Nanobody design against a Brevibacteriaceae single-stranded DNA-binding protein

The surface covered by this nanobody is a stretch of strands and adjoining loops on the single-stranded DNA-binding protein of Brevibacteriaceae, with aromatic side chains lying among polar and charged ones. All structures and binding outcomes here come from a prediction model, and none is measured.

Target sequence: MSLPVLDITGNLTNNPDLRFSPSGTAIANVHIAANDSRRNQSGEWETVRSLFLGATAFNENAETLGNASKGQRVRLIGRLQTEEWEDKQTGEKRSAIKLLVDFVSVYPPRQQGGAPQQHAGVQQGGWGDPNGAEPPF

Starting nanobody: QVQLQESGGGLVQAGGSLRLSCAASGITSDFLLVAWYRQTPGKQRERIAIINFLDTTSYVDSVKGRFTISRDDAKNTMYLQMNSLIPEDTAVYYCNLLAPRGWAVEEFWGRGTQVTVSS

Predicted structure:
Amino acid sequence: MSLPVLDITGNLTNNPDLRFSPSGTAIANVHIAANDSRRNQSGEWETVRSLFLGATAFNENAETLGNASKGQRVRLIGRLQTEEWEDKQTGEKRSAIKLLVDFVSVYPPRQQGGAPQQHAGVQQGGWGDPNGAEPPF
Amino acid sequence: QVQLQESGGGLVQAGGSLRLSCAASGITSDFLLVAWYRQTPGKQRERIAIINFLDTTSYVDSVKGRFTISRDDAKNTMYLQMNSLIPEDTAVYYCNLLAPRGWAVEEFWGRGTQVTVSS
């Protein structure tokens, strides 16, 4: 039996804690938040449920994750495990479900340029029109 | 040990304002979610305002436009600004915090502060 696989997309709740072992192995620890949201009767988005999960990545995945920051949207695919540790302040033994990351993708910011967008006239097309006007530079 | 302490409650006339504060101690990581709840005798505790780690806020309809939740990460303090108070706002107000502790996520509660709005 293998550990269960989880594919999760969400936002980092902290800057990744990227470090390197004495042998040079990169290790990154984060928490990720995934929300289930719906429009309410006023047309506004509201969060219905949330999942918060700790995750550890190694090697190349750790370095990729280490380039991300709090609030960035990421996709993590990995295996769930029970992690056990001793609380540094109290000495108590603790356990929690944690994700061992096998794959990471860091998304660009959701809203590129919160500036204007407007509609400046005929700006639009711009990019991506294979037969249309060339992008302005 | 994590502890939450509310302050700023009291007696105020209808139409008045109060600012509740919730000071957190013993927290060494970023919070995930801060909420304010209120409770009147004989009723269930109601969550009235939320702010998350991205500063996204949500309010129940009965307080929208009158109450504002905020936070000051440098002081580990969260706030509820209550304007245009009405007698129906009379309740014990509690702050609630969700934060990581190690790999676990834990919930913490304050002891509550009484708000009384007289007409």

Numbering runs sequentially along each chain, with no antibody scheme. At the start, the binder's CDR1 and CDR2 lie against target N11 to T13, F52, K70 and G71, while CDR3 reaches target W85, D87 and R94. Each round makes replacements in the binder and is compared with the baseline, the best design so far.

Round 1 makes T56Y in CDR2, and predicted binding is essentially unchanged. The threonine has no stable partner, while the tyrosine reaches F137, the last residue of the target's tail. That aromatic contact brings no clear benefit, and the baseline stays.

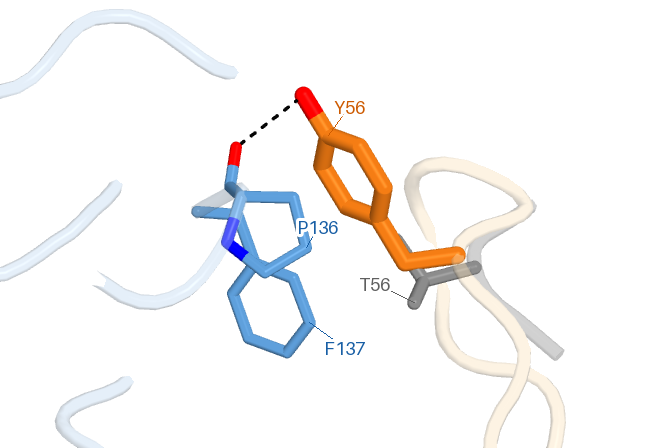
T56Y near target P136 and F137, with the old side chain in gray, the new one in orange and target residues in blue. The close-ups each come from a single predicted structure, whose polar contacts are dashed; a bond that most other predictions lack is treated as absent in the text.

Round 2 combines L54D/W103H/A104M and underperforms badly in silico. In the baseline, CDR2's L54 rests against target N11 and G71. In CDR3, W103 spreads across target N29, G54, A55, E83, W85 and K98, and A104 also meets W85. The model cannot place the variant reliably. Shrinking the broad tryptophan ring is a plausible cause, but the three replacements cannot be separated.

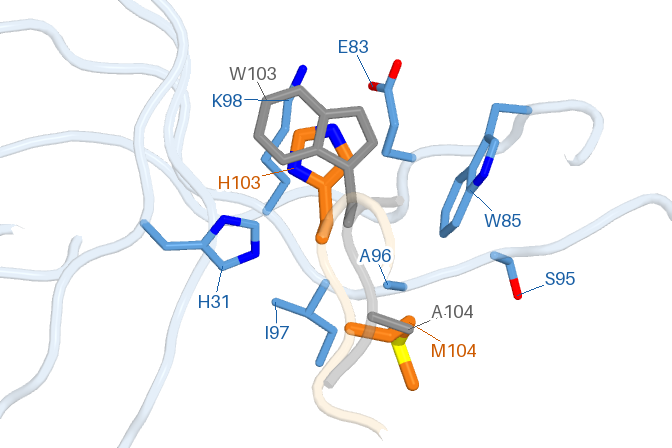
W103H/A104M laid onto the earlier design's pose, near target H31, E83, W85 and K98.

Round 3 tries L32F/T56Y, which the calculation strongly disfavors. CDR1's L32 normally sits against target T13 and F52, but this variant has no dependable bound arrangement. Since T56Y alone is neutral, the larger ring at 32, alone or together with the tyrosine, seems to fit poorly in this background.

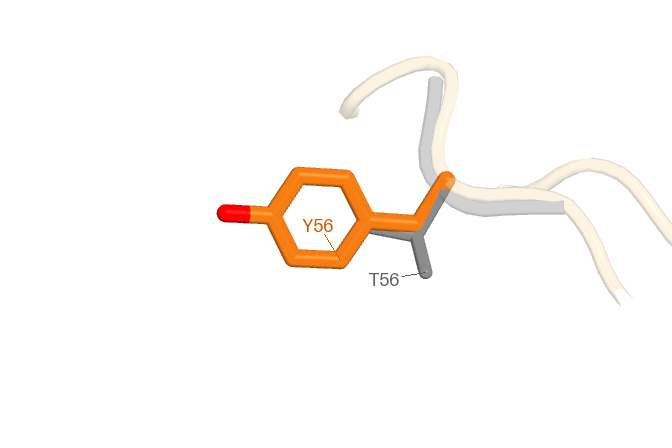
T56Y laid onto the earlier design's pose, with no target residue close enough to draw.

Round 4 makes L33G in CDR1, and the design is predicted to bind better. The leucine has no lasting target contact, and the glycine only grazes target W127. However, the binder repositions: its A35 settles against W127, and its framework R47 forms hydrogen bonds with target Q123 and Q124, while its F53 leaves target N11. Removing the side chain probably makes room for this segment of the target's tail. L33G enters the baseline.

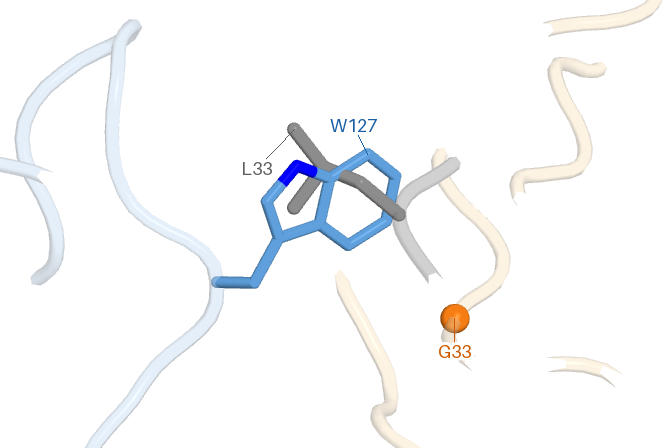
L33G beside target W127.

Round 5 tests R101S in CDR3, with no clear change in predicted binding. The arginine makes a salt bridge with target D87 but also lies against the like-charged target R94. Serine gives up both and hydrogen-bonds to R94, so the gains and losses may cancel. R101 stays.

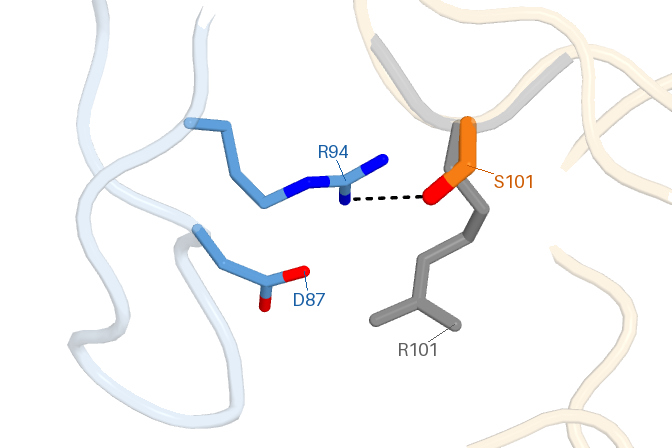
R101S with target D87 and R94.

Round 6 pairs G33S/A104D and is much less likely to bind, by the model. No trustworthy complex emerges. Serine may intrude on the space beside target W127, and aspartate puts a charge where alanine meets the ring of target W85. Either or both could be responsible.

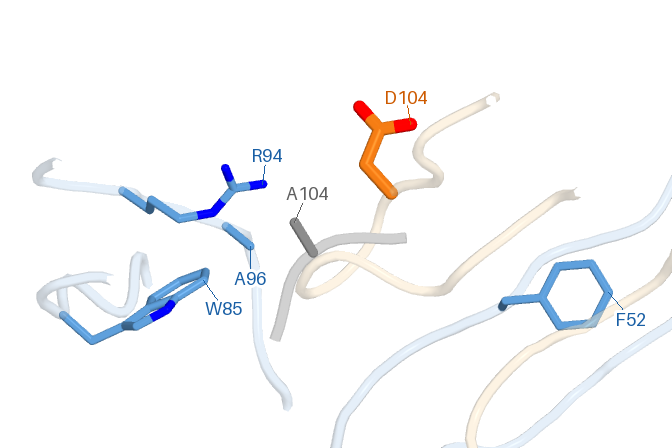
A104D laid onto the earlier design's pose, near target F52, W85, R94 and A96.

Round 7 makes G33F, and the result is expected to be a far weaker binder. The phenylalanine finds no stable partner. The binder moves, its A35 loses target W127, and its R47 loses the bonds to target Q123 and Q124. This fits the idea that bulk at 33 obstructs the tail.

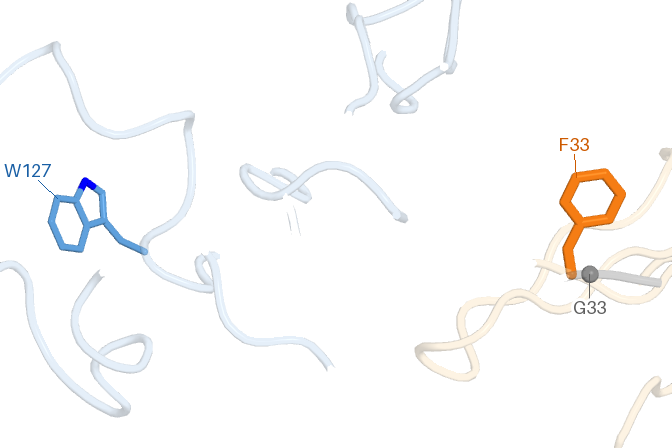
G33F beside target W127.

Round 8 introduces A35G/I50V/L54T and underperforms in silico. Binder A35 and I50 both lie against target W127, and neither smaller substitute keeps that contact. L54 rests on target K70, G71 and P130, whereas threonine only brushes G71 and F137. The R47 bonds to the tail go too. The combined loss of nonpolar surface probably matters, though no single replacement can be blamed.

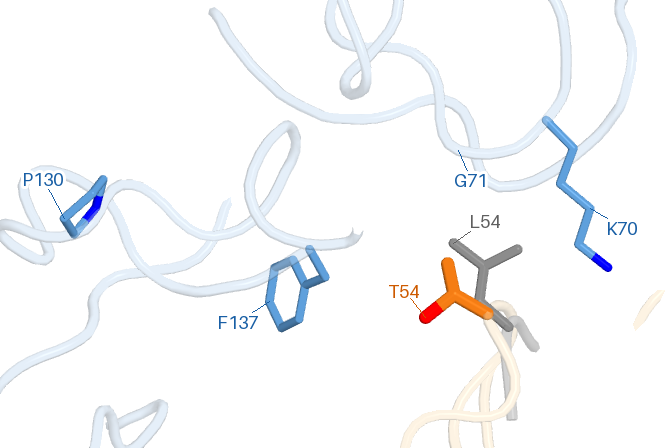
L54T with target K70, G71, P130 and F137.

Round 9 tries S58I/W103M, which is predicted to bind far worse. CDR2's S58 hydrogen-bonds to the backbone of target V122, something an isoleucine side chain cannot do, and methionine lacks the flat face that W103 lays on the target's strands. The model finds no convincing placement, so the cost of each is unknown.

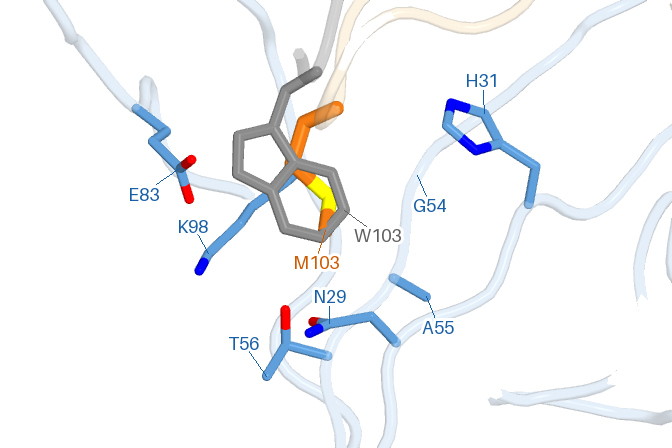
W103M with target residues including N29, H31, E83 and K98.

Round 10 combines G33N/T56Y and is favored by the calculation. Asparagine lightly touches target F52. Where threonine only skims target H119, D129 and P130, tyrosine lies against P136 and F137. The binder reorients, bringing its L54 to F137, its F53 back to N11 and its framework K64 into a salt bridge with target E44. It gives up the A35 and R47 contacts with the tail, so an alternative grip on the tail's tip apparently compensates. Both replacements enter the baseline.

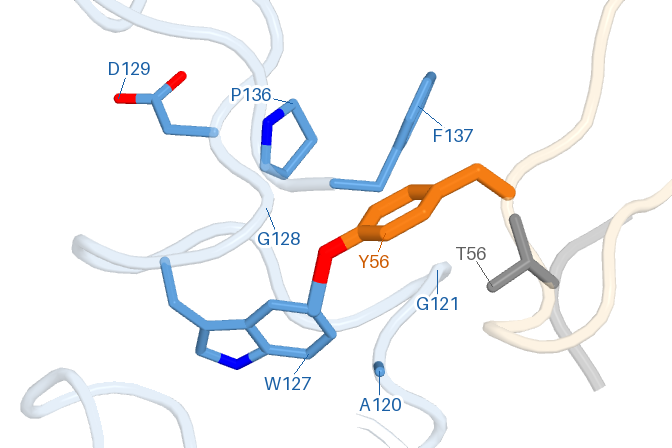
T56Y with target residues including W127, D129, P136 and F137.

Round 11 makes T28S/L32F/N33G, and it outperforms the baseline in silico. Neither residue at CDR1 position 28 holds a target contact. F32 keeps the leucine's partners, target T13 and F52, and adds H31. With glycine back at 33, the binder shifts and regains the A35 and R47 contacts, while Y56 leaves the tail's tip for target V122 and G128 to P130. The F32/Y56 pair that fares poorly in round 3 is accommodated here, perhaps because leucine no longer occupies 33. All three replacements carry forward, with individual credit unresolved.

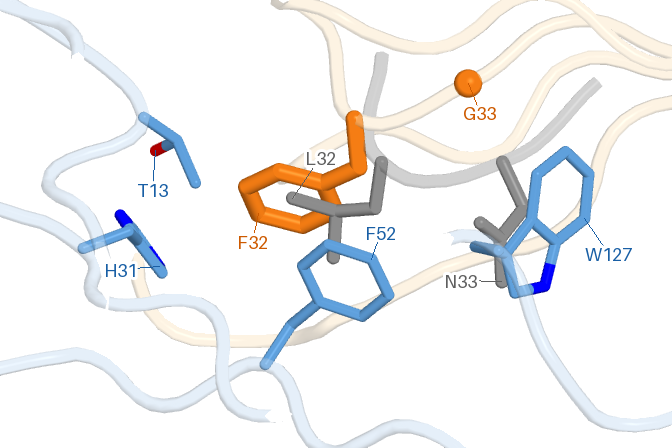
L32F/N33G with target T13, H31, F52 and W127.

Round 12 tests N52S in CDR2, and the model rates it much less likely to bind. The asparagine hydrogen-bonds to the backbone of target W127, while the shorter serine just grazes G128. Binder R47 also loses target Q123 and Q124, suggesting that the asparagine's bond helps hold the whole segment in place.

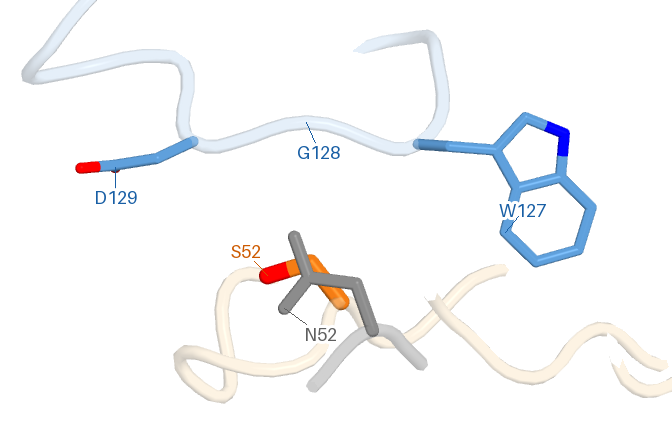
N52S with target W127, G128 and D129.

Round 13 makes L98I in CDR3, which is expected to be a weaker binder. Leucine touches both F52 and W127 of the target, linking a strand to the tail. Isoleucine keeps only F52, and the R47 bonds disappear again. The two side chains are equal in size, so branching nearer the backbone probably spoils the fit.

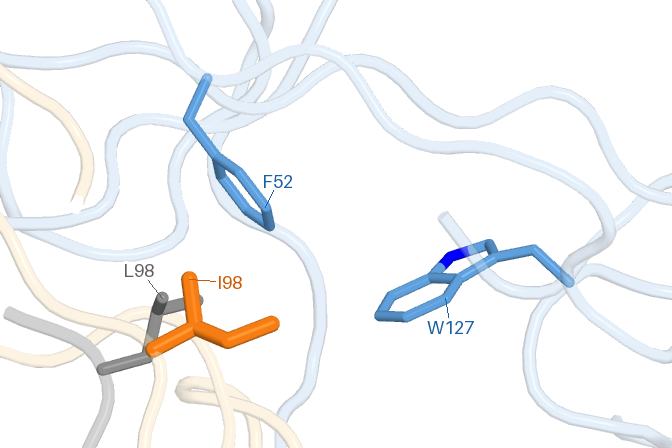
L98I with target F52 and W127.

Round 14 tries D30T in CDR1 and is heavily disfavored by the calculation. Aspartate lies against target N14, whereas threonine makes only glancing contact with T13 and N14. The binder moves and loses the A35 and R47 contacts with the tail. The small local change does not readily explain so large an effect.

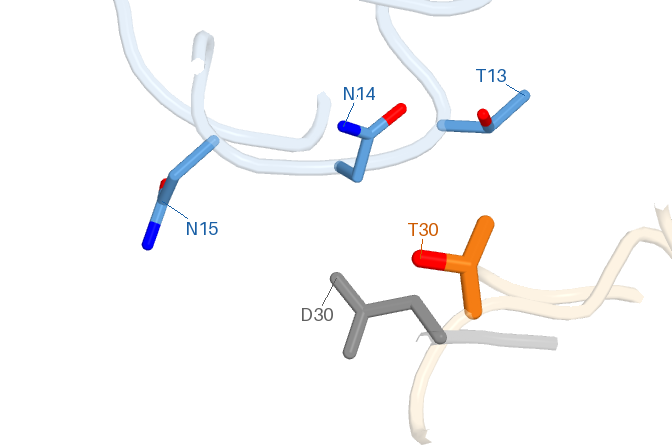
D30T with target T13, N14 and N15.

Round 15 pairs N52R/F53Y in CDR2, and the variant is predicted to bind much worse. Arginine abandons the bond to target W127 and lies against target T47. Like the phenylalanine, tyrosine touches target T13 and K70, and it adds hydrogen bonds to the backbone of L12 and G71. The repositioned binder even forms a salt bridge from its D30 to target K70, but its A35 and R47 lose the tail. Round 12 makes the loss of N52 a likely contributor, and F53Y is not tested alone.

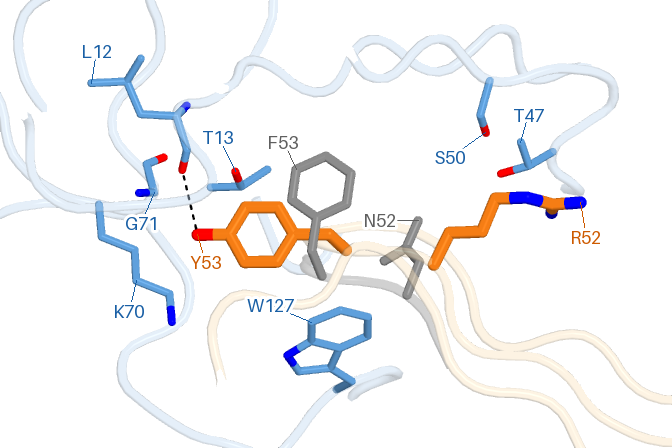
F53Y/N52R, with the old binder laid onto the new pose, near target L12, T13, T47, K70, G71 and W127.

Round 16 introduces F32L/Y56I/R101E, which underperforms in silico. Leucine at 32 drops target H31, as does binder W103. Isoleucine at 56 touches target H119 and P130 but loses the tyrosine's reach over V122, G128 and D129. Glutamate at 101 turns the salt bridge with target D87 into a pairing of like charges. Each could contribute, and the baseline stays.

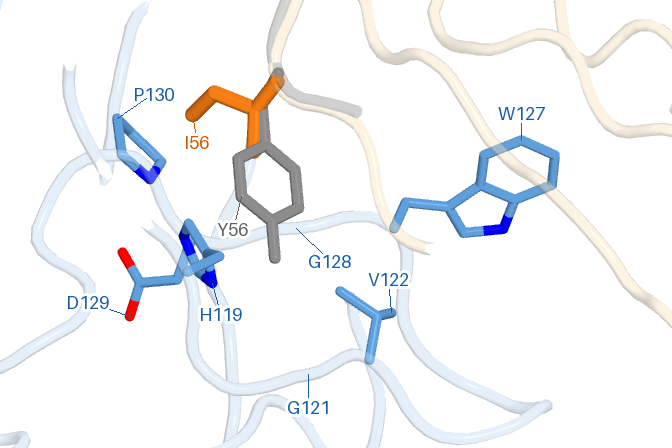
Y56I with target residues including H119, V122, G128, D129 and P130.

Round 17 makes F32L/G33L/Y56V and is expected to be a far weaker binder. Position 32 again loses target H31, leucine at 33 leans on target F52, and valine at 56 meets only target F137. The binder shifts, and its A35 and R47 release the tail, consistent with the other bulky residues at 33, although this round does not isolate the cause.

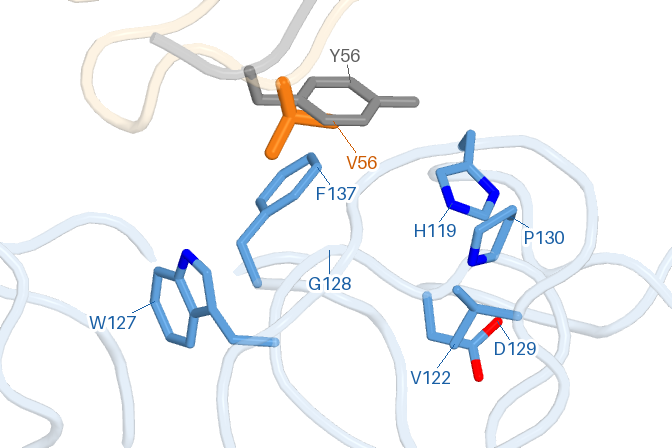
Y56V with target residues including V122, W127, P130 and F137.

The best design overall is that of round 11, carrying T28S/L32F/L33G/T56Y relative to the start. It is predicted to bind far better than the starting nanobody, and its interface is modelled with confidence.

Final sequence: QVQLQESGGGLVQAGGSLRLSCAASGISSDFFGVAWYRQTPGKQRERIAIINFLDYTSYVDSVKGRFTISRDDAKNTMYLQMNSLIPEDTAVYYCNLLAPRGWAVEEFWGRGTQVTVSS

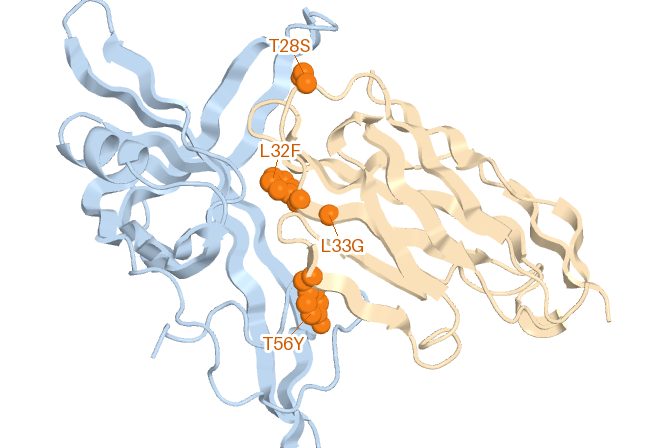
The whole final complex, with the target in pale blue, the binder in pale orange and side chains that differ from the start as orange spheres.

The predictions favor a binder that covers the target's strands and also holds its tail around W127. On the binder, that means glycine at 33 to leave room, nonpolar A35, I50 and L98 around the tryptophan, and N52, R47 and S58 to hydrogen-bond with the tail's backbone. Asparagine at 33 is a workable alternative alongside Y56, with a different grip on the tail.

Elsewhere, the favored design uses aromatic rings: F32 against target T13, H31 and F52, F53 against target T13, A33 and K70, Y56 along the tail, and W103 across the strands, with a small A104 beside target W85. The support for these comes from contacts and combined replacements, and F32 depends on its background. Binder D30 is best kept, while position 101 accepts arginine or serine.

The predictions argue against large hydrophobic side chains at 33, shortening N52 and swapping L98 for isoleucine. Less firmly, they discourage trimming the residues around target W127, replacing binder W103, or placing an acid next to target D87. Added contacts alone do not ensure better predicted binding, and many of the disfavored variants share a lost hold on the tail.